# Editing a minibinder against a predicted Bacillales hydrolase

The target is a predicted hydrolase from Bacillales, or possibly one domain of it.

Target sequence: MNNKRVNNILWSEVVKLFSEIEDMNLTSFLRRLVEIVKNNQVAINQILNEGQRSSNYKFSENEKSFFRFIPTIDPEMYVIGSTGDSFNLIVESYISRAPKSEFEVLRRISNLVKDIITFTSSVVCPQCNSDHLRILTDIDSKRLYRHCETCSFTDTTTNEEFQNQELLFPANITLLRMSGFIK

Starting binder: SFNFELSPENAHFLRQHSRDFGFKLLSKEQTLETIDYFKELIQKGVSKEEIAIKIKEMVEKFLQ

Structure prediction before any mutation:
Amino acid sequence: MNNKRVNNILWSEVVKLFSEIEDMNLTSFLRRLVEIVKNNQVAINQILNEGQRSSNYKFSENEKSFFRFIPTIDPEMYVIGSTGDSFNLIVESYISRAPKSEFEVLRRISNLVKDIITFTSSVVCPQCNSDHLRILTDIDSKRLYRHCETCSFTDTTTNEEFQNQELLFPANITLLRMSGFIK
Amino acid sequence: SFNFELSPENAHFLRQHSRDFGFKLLSKEQTLETIDYFKELIQKGVSKEEIAIKIKEMVEKFLQ
Repeated sequence: MNNKRVNNILWSEVVKLFSEIEDMNLTSFLRRLVEIVKNNQVAINQILNEGQRSSNYKFSENEKSFFRFIPTIDPEMYVIGSTGDSFNLIVESYISRAPKSEFEVLRRISNLVKDIITFTSSVVCPQCNSDHLRILTDIDSKRLYRHCETCSFTDTTTNEEFQNQELLFPANITLLRMSGFIK
Repeated sequence: SFNFELSPENAHFLRQHSRDFGFKLLSKEQTLETIDYFKELIQKGVSKEEIAIKIKEMVEKFLQ
């Protein structure tokens, strides 16, 4: 019955990856991170299911769907490192303190992936003025949205209502080019 | 001012707290109030360690 909920085997694999990649670029780091997720899907699913029963930190459908998406990522189909954050900033922000739970481990993994593959536009969020708008896509319609990760402001290229944006994922290079965000 | 920009380090730090402490569980008004408080603490020169504590306490109070 001694549940090792703070046992973070997944996190130790990620920390080990950070320690091994001094000569690695973000693309190679992402490939390794995707492999960690692939190789640990049973454990990840168990943690996601426990999160469903948690009164404090229930995983949304977007969060759960994103973990099914991660194994399918081809790094060449994304603009890598669009935020411009230095590798040292990323390392320090994610590994400087131990995660407090396996739920936090999963959120850190998903946030690492999002930080690496999400295109960040030059437009400052008009609502909070604290972050730049990221370009997300609805997986089904392929419609693009500008989204603030900090305050959740979301904008479309149309004046249509925002609905069911829980299924928004990072836009790939093909969609970004078709929409004129990159050349 | 209207053109207040956070440094890349501070913007990343704020985004990390949004994700880790569940700003998505807050109302829009609560989220903006928390962000304004963060900016105030940055302007006053409060350490990042103390800012993390204060922001966590504010979010937890909103979620009670």

All structures and binding effects here are computed rather than measured.

## 1. Positions 2, 14 and 23

How does a mutant with Phe2 to His, Leu14 to Phe and Phe23 to Asn fare against the starting binder?

It is predicted to fare worse, so the start remains the working design. Phe14 meets target Thr150 as leucine does, and the other edited positions contribute little. However, binder Ser18 loses its hydrogen bonds to the target backbone at Glu149 and Thr150. New bonds from binder Lys24 to target His147 and Glu149 apparently fail to compensate.

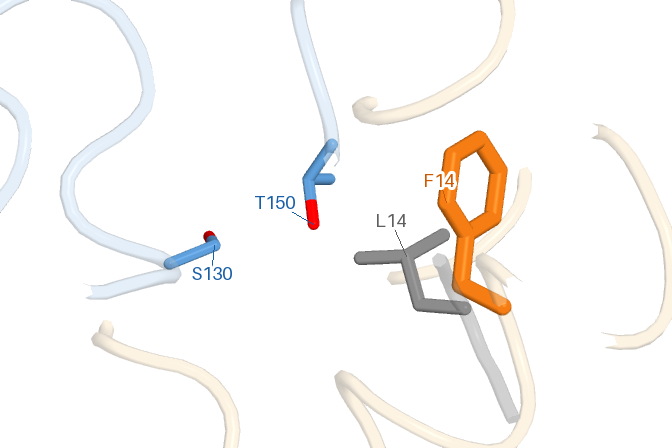
Leu14 to Phe near target Ser130 and Thr150, with the old side chain gray, the new one orange and target residues blue. Dashes in these pictures mark polar contacts in a single prediction; a bond that most other predictions lack is treated as absent in the text.

## 2. Positions 12, 14 and 58

Would a mutant with His12 to Phe, Leu14 to Pro and Met58 to Lys beat the working design?

Probably not; it is predicted to fall far short and is dropped. It cannot be placed reliably on the target, so its contacts are unknown. Proline is the likeliest cause: lacking a backbone amide hydrogen, it could disrupt the first helix, where Leu14 rests against target Thr150.

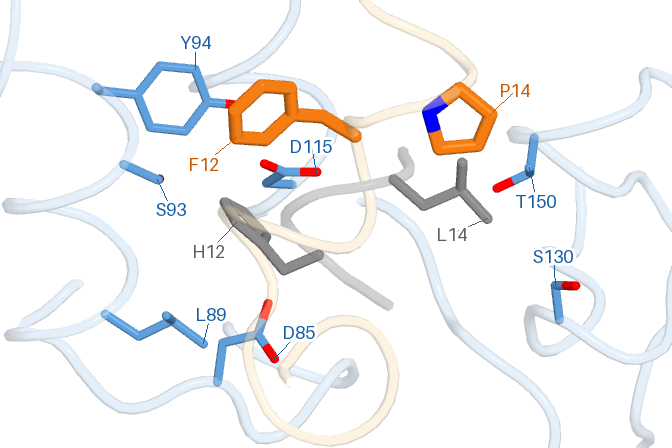
His12 to Phe and Leu14 to Pro, laid onto the earlier pose, near target Asp85, Leu89, Ser93 and Thr150.

## 3. Positions 3 and 58

Do Asn3 to Lys and Met58 to Lys tend to improve or spoil binding?

They are predicted to improve it, and both enter the working design. Asn3, in the opening loop, only grazes target Asn129, and neither new lysine holds a steady contact. Binder Phe4 gains contact with target Asp131, while binder Glu9 eases away from target Leu89. The contacts do not clearly explain the gain.

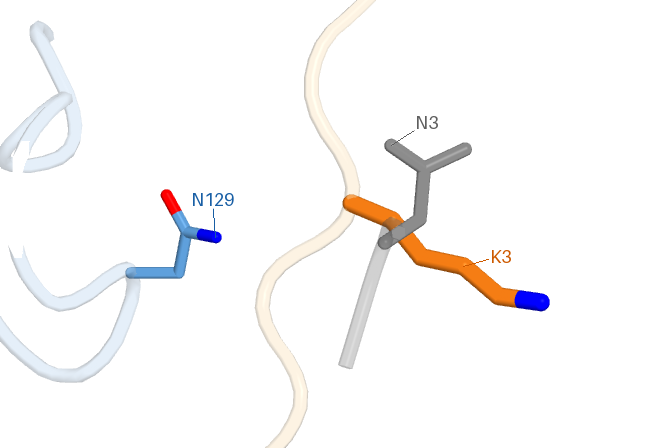
Asn3 to Lys beside target Asn129.

## 4. Positions 2, 9 and 20

Should Phe2 to Met, Glu9 to Val and Asp20 to Leu go into affinity maturation?

Yes; together they boost predicted binding and are kept. In the first helix, Val9 settles against target Leu89, a plausible hydrophobic improvement on glutamate. Met2 stays off the interface. Leu20 gives up aspartate's salt bridge to target Arg97, and binder Phe4 loses contact with target Val124, Ser130 and Asp131, so the gain comes despite some losses.

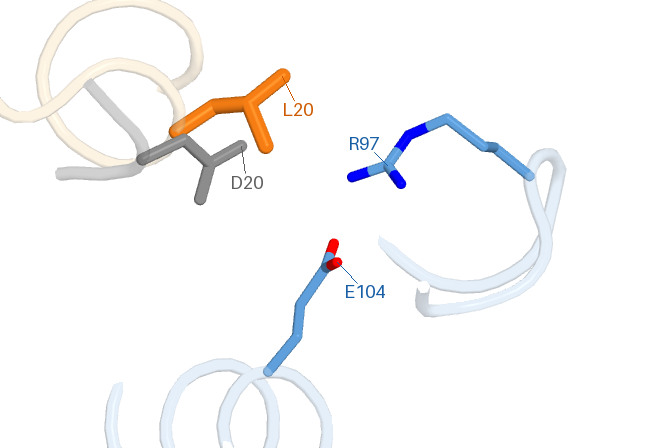
Asp20 to Leu near target Arg97 and Glu104.

## 5. Positions 20, 32 and 35

Do Leu20 to Trp, Leu32 to Tyr and Ile35 to Ala weaken binding?

Yes, the predicted loss is large, and the edits are discarded. No dependable bound arrangement emerges. In the working design, Leu32 and Ile35 of the second helix cover target Cys128 and lie against Gln127 and Thr150, respectively. Enlarging one and shrinking the other may ruin that fit, though bulky Trp20 could also contribute.

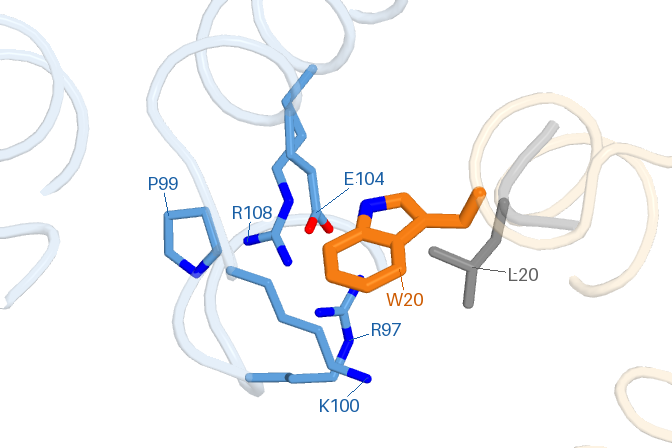
Leu20 to Trp, laid onto the earlier pose, near target Arg97, Glu104 and Arg108.

## 6. Positions 12 and 17

How does a mutant with His12 to Phe and His17 to Leu compare with the working design?

It fares better in the prediction and becomes the working design. His12 hydrogen-bonds to target Asp85, Ser93 and the Leu89 backbone. Phe12 gives up those bonds but lies against the same residues and reaches Ile90, suggesting that this patch favors a nonpolar ring. Binder Phe4 also regains its lost contacts. Leu17 stays off the target but might stabilize the helix. With Phe12 and Lys58 both now accepted, proline looks more clearly responsible for mutant 2.

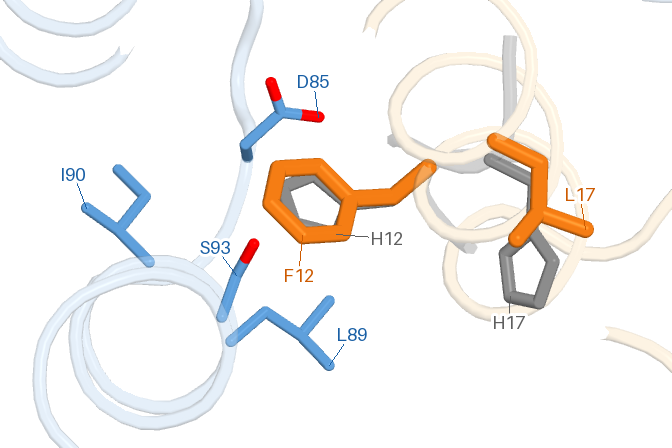
His12 to Phe and His17 to Leu, with target Asp85, Leu89, Ile90 and Ser93.

## 7. Positions 5 and 16

If built, would a mutant with Glu5 to Tyr and Gln16 to Tyr outdo the working design?

Probably not; it is expected to fall short and is set aside. Tyr5 adds contacts with target Val124, Asn129 and His132. Gln16 hydrogen-bonds to target Ser93 and Tyr94, whereas Tyr16 leans on both but bonds only to the Ser93 backbone. Binder Arg19 also loses close contact with target Glu149. The added aromatic surface may not repay the disturbed polar fit.

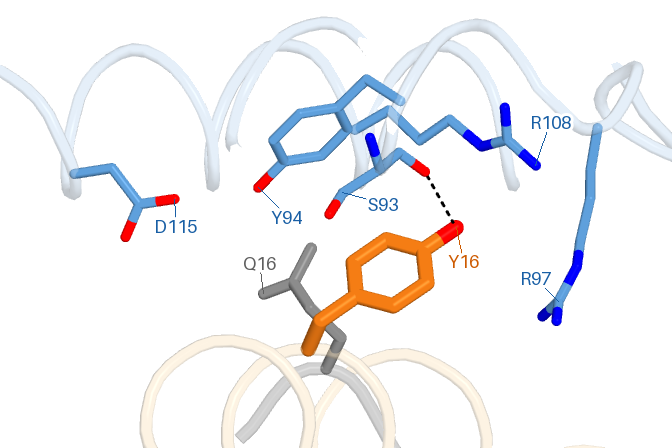
Gln16 to Tyr near target Ser93 and Tyr94.

## 8. Positions 5 and 12

Are Glu5 to Gly and Phe12 to Leu likely to help or harm binding?

They are predicted to harm it, so neither stays. Of phenylalanine's contacts with target Asp85, Leu89, Ile90 and Ser93, Leu12 keeps only Ile90. Binder Arg15 also loses its salt bridge to target Asp85. The patch seems to need a broad ring as well as hydrophobicity, although Gly5 may also loosen the opening loop.

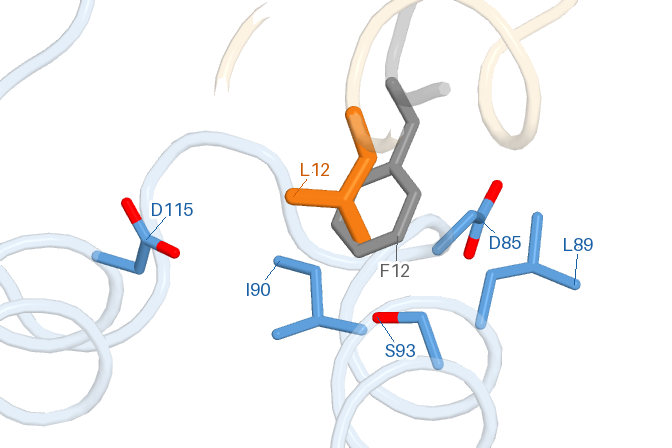
Phe12 to Leu near target Asp85, Leu89, Ile90 and Ser93.

## 9. Positions 19 and 39

Do Arg19 to Met and Lys39 to Arg belong in an affinity-maturation round?

No; they greatly undermine predicted binding. Met19, in the first helix, still touches target Asn111 and Glu149 but cannot form arginine's salt bridges to Asp115 and Glu149. Arg39, in the second helix, keeps a hydrogen bond to target Ser130 while shifting its backbone bond from Cys128 to Asn129. Binder Phe4 loses contacts too. The missing charge at 19 is a likely cause, though it is not isolated.

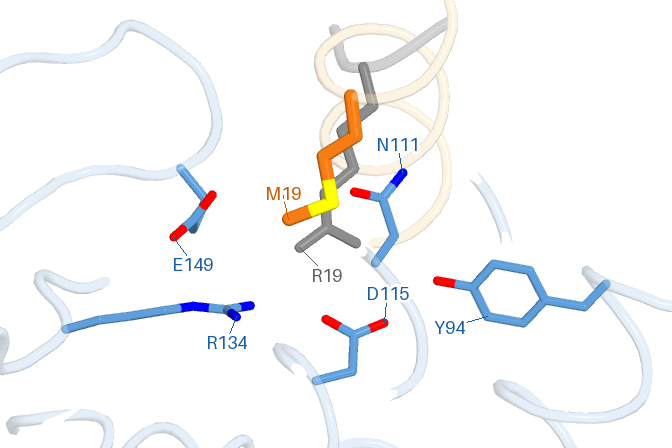
Arg19 to Met near target Asn111, Asp115 and Glu149.

## 10. Positions 4, 5 and 24

Is binding weakened by Phe4 to Tyr, Glu5 to Lys and Lys24 to Gly?

Yes, according to the prediction, and the working design stands. Phe4 nestles against target Val124, Ser130, Asp131 and His132, whereas Tyr4 makes no lasting contact. Its hydroxyl may fit poorly, or neighboring Lys5 may shift the loop. Positions 5 and 24 lose only faint contacts.

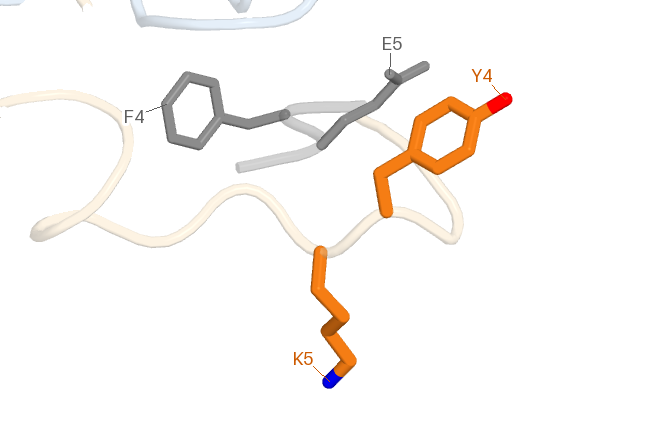
Phe4 to Tyr and Glu5 to Lys, with the old binder laid onto the new pose and no target residue close enough to draw.

## 11. Positions 19 and 32

How does a mutant with Arg19 to Leu and Leu32 to Thr fare?

It is predicted to fare far worse and is not kept. Leu19 touches only target Asn111, again forfeiting the salt bridges. The shorter, more polar Thr32 loses target Gln127 and Cys128, and binder Ile35 also slips off Cys128. Both helices lose contacts, so either edit could be costly.

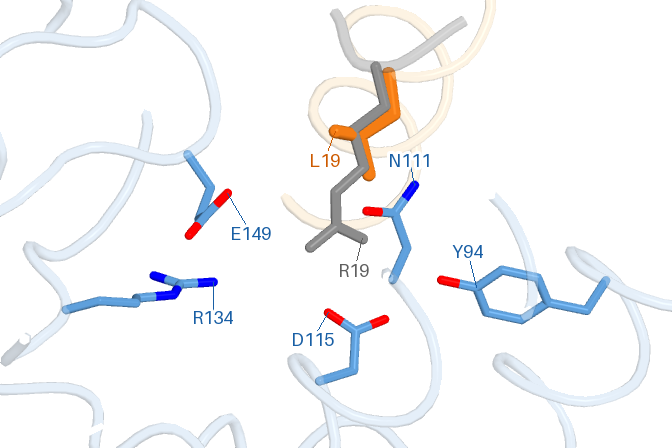
Arg19 to Leu near target Asn111, Asp115 and Glu149.

## 12. Positions 4 and 23

Would a mutant with Phe4 to Trp and Phe23 to Lys bind better than the working design?

Probably not; it is expected to fall far short and is dropped. Trp4 keeps only target Ser130 from phenylalanine's contacts, suggesting that a larger ring fits poorly. In the loop after the first helix, Lys23 gains a hydrogen bond to the target's Glu149 backbone. Phe23 hardly meets the target, but may support the binder's own fold.

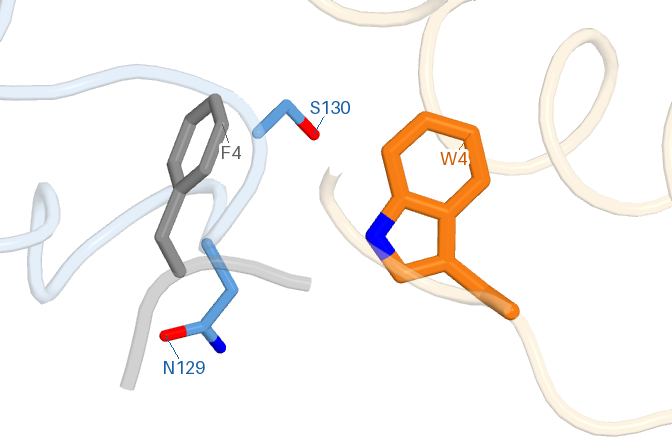
Phe4 to Trp near target Asn129 and Ser130, with the old binder laid onto the new pose.

## 13. Positions 9 and 39

Do Val9 to Met and Lys39 to Glu tend to improve or spoil binding?

They are predicted to spoil it badly, so both are left out. Met9 retains contact with target Leu89. Glu39, however, loses lysine's hydrogen bonds to target Ser130 and the Cys128 backbone. A carboxylate cannot donate to a backbone carbonyl as lysine can, making this edit the likelier cause.

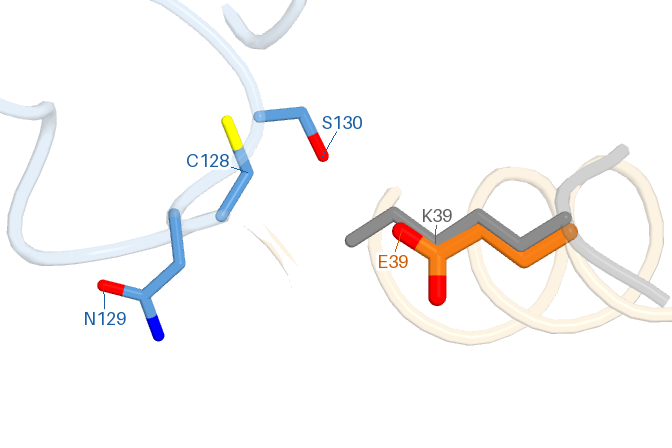
Lys39 to Glu near target Cys128, Asn129 and Ser130.

## 14. Positions 15 and 28

Should Arg15 to His and Lys28 to Leu be taken into affinity maturation?

No; predicted binding drops sharply. Arg15, in the first helix, forms salt bridges with target Asp85 and Asp131. Shorter and mostly neutral, His15 replaces these with a hydrogen bond to Asp131, and binder Phe4 loses much of its hold. Leu28 touches target Gln127 as lysine does, so suspicion falls mainly on position 15.

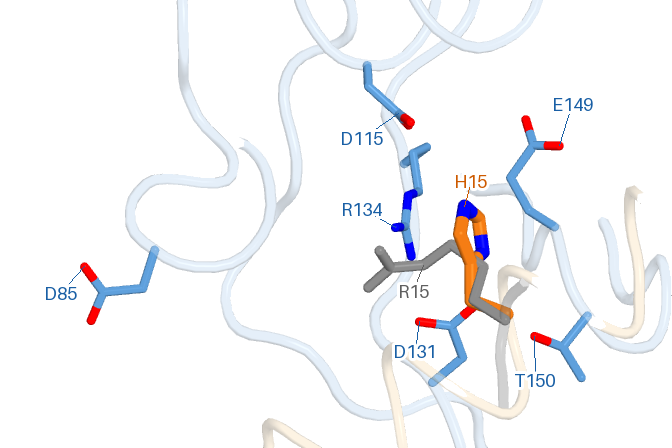
Arg15 to His near target Asp85, Asp131 and Glu149.

## 15. Positions 3 and 18

Do Lys3 to Met and Ser18 to Ile weaken binding?

Yes, greatly in the prediction, and neither is kept. Position 3 is marginal to the interface either way. Ile18, in the first helix, still touches target Thr150 but has no hydroxyl to bond to its backbone. Its bulk may also displace neighbors, since binder Gln16 loses its bond to target Tyr94 and binder Ile35 leaves target Cys128.

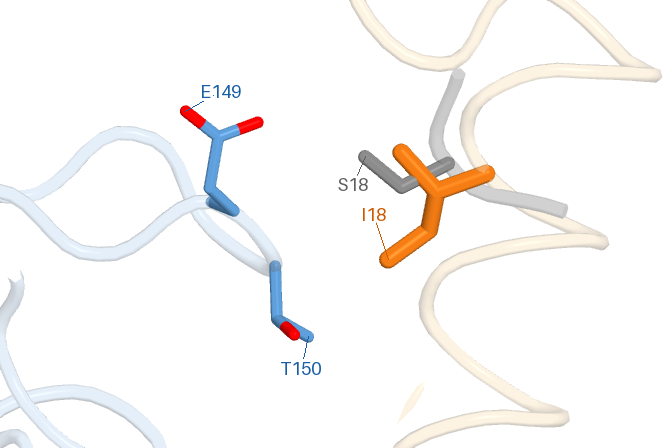
Ser18 to Ile near target Glu149 and Thr150.

## What this target wants from a binder

The best design is mutant 6, predicted to bind far better than the start, with a confidently modelled interface. It carries Met2, Lys3, Val9, Phe12, Leu17, Leu20 and Lys58.

Final binder: SMKFELSPVNAFFLRQLSRLFGFKLLSKEQTLETIDYFKELIQKGVSKEEIAIKIKEKVEKFLQ

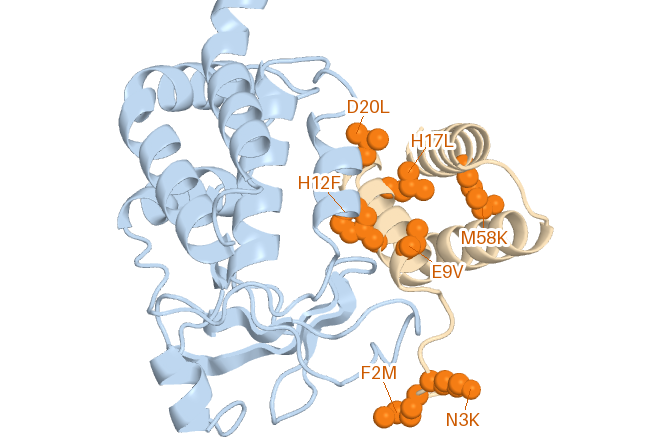
The final complex, with the target pale blue, the binder pale orange and side chains that differ from the start as orange spheres.

Because the edits come in groups, each positional preference is an inference. On the binder's first helix, the predictions favor nonpolar Val9 and aromatic Phe12 against the target patch around Leu89. They favor long, positive side chains at 15 and 19, with Arg15 reaching target Asp85 and Asp131, and Arg19 reaching target Asp115 and Glu149. Binder Gln16 and Ser18 supply hydrogen bonds, the former to target Ser93 and Tyr94 and the latter to the target's Thr150 backbone.

On the second helix, they favor aliphatic Leu32 and Ile35 over target Cys128, with binder Lys39 bonding to the target's Cys128 backbone and Ser130. In the opening loop, phenylalanine is preferred at 4, although its contacts vary even among improved designs.

The predictions argue against proline in the first helix, larger rings at 4, leucine at 12, bulk at 18, loss of charge at 15 or 19, and arginine or glutamate at 39. New contacts elsewhere seldom appear to make up for disturbing these positions.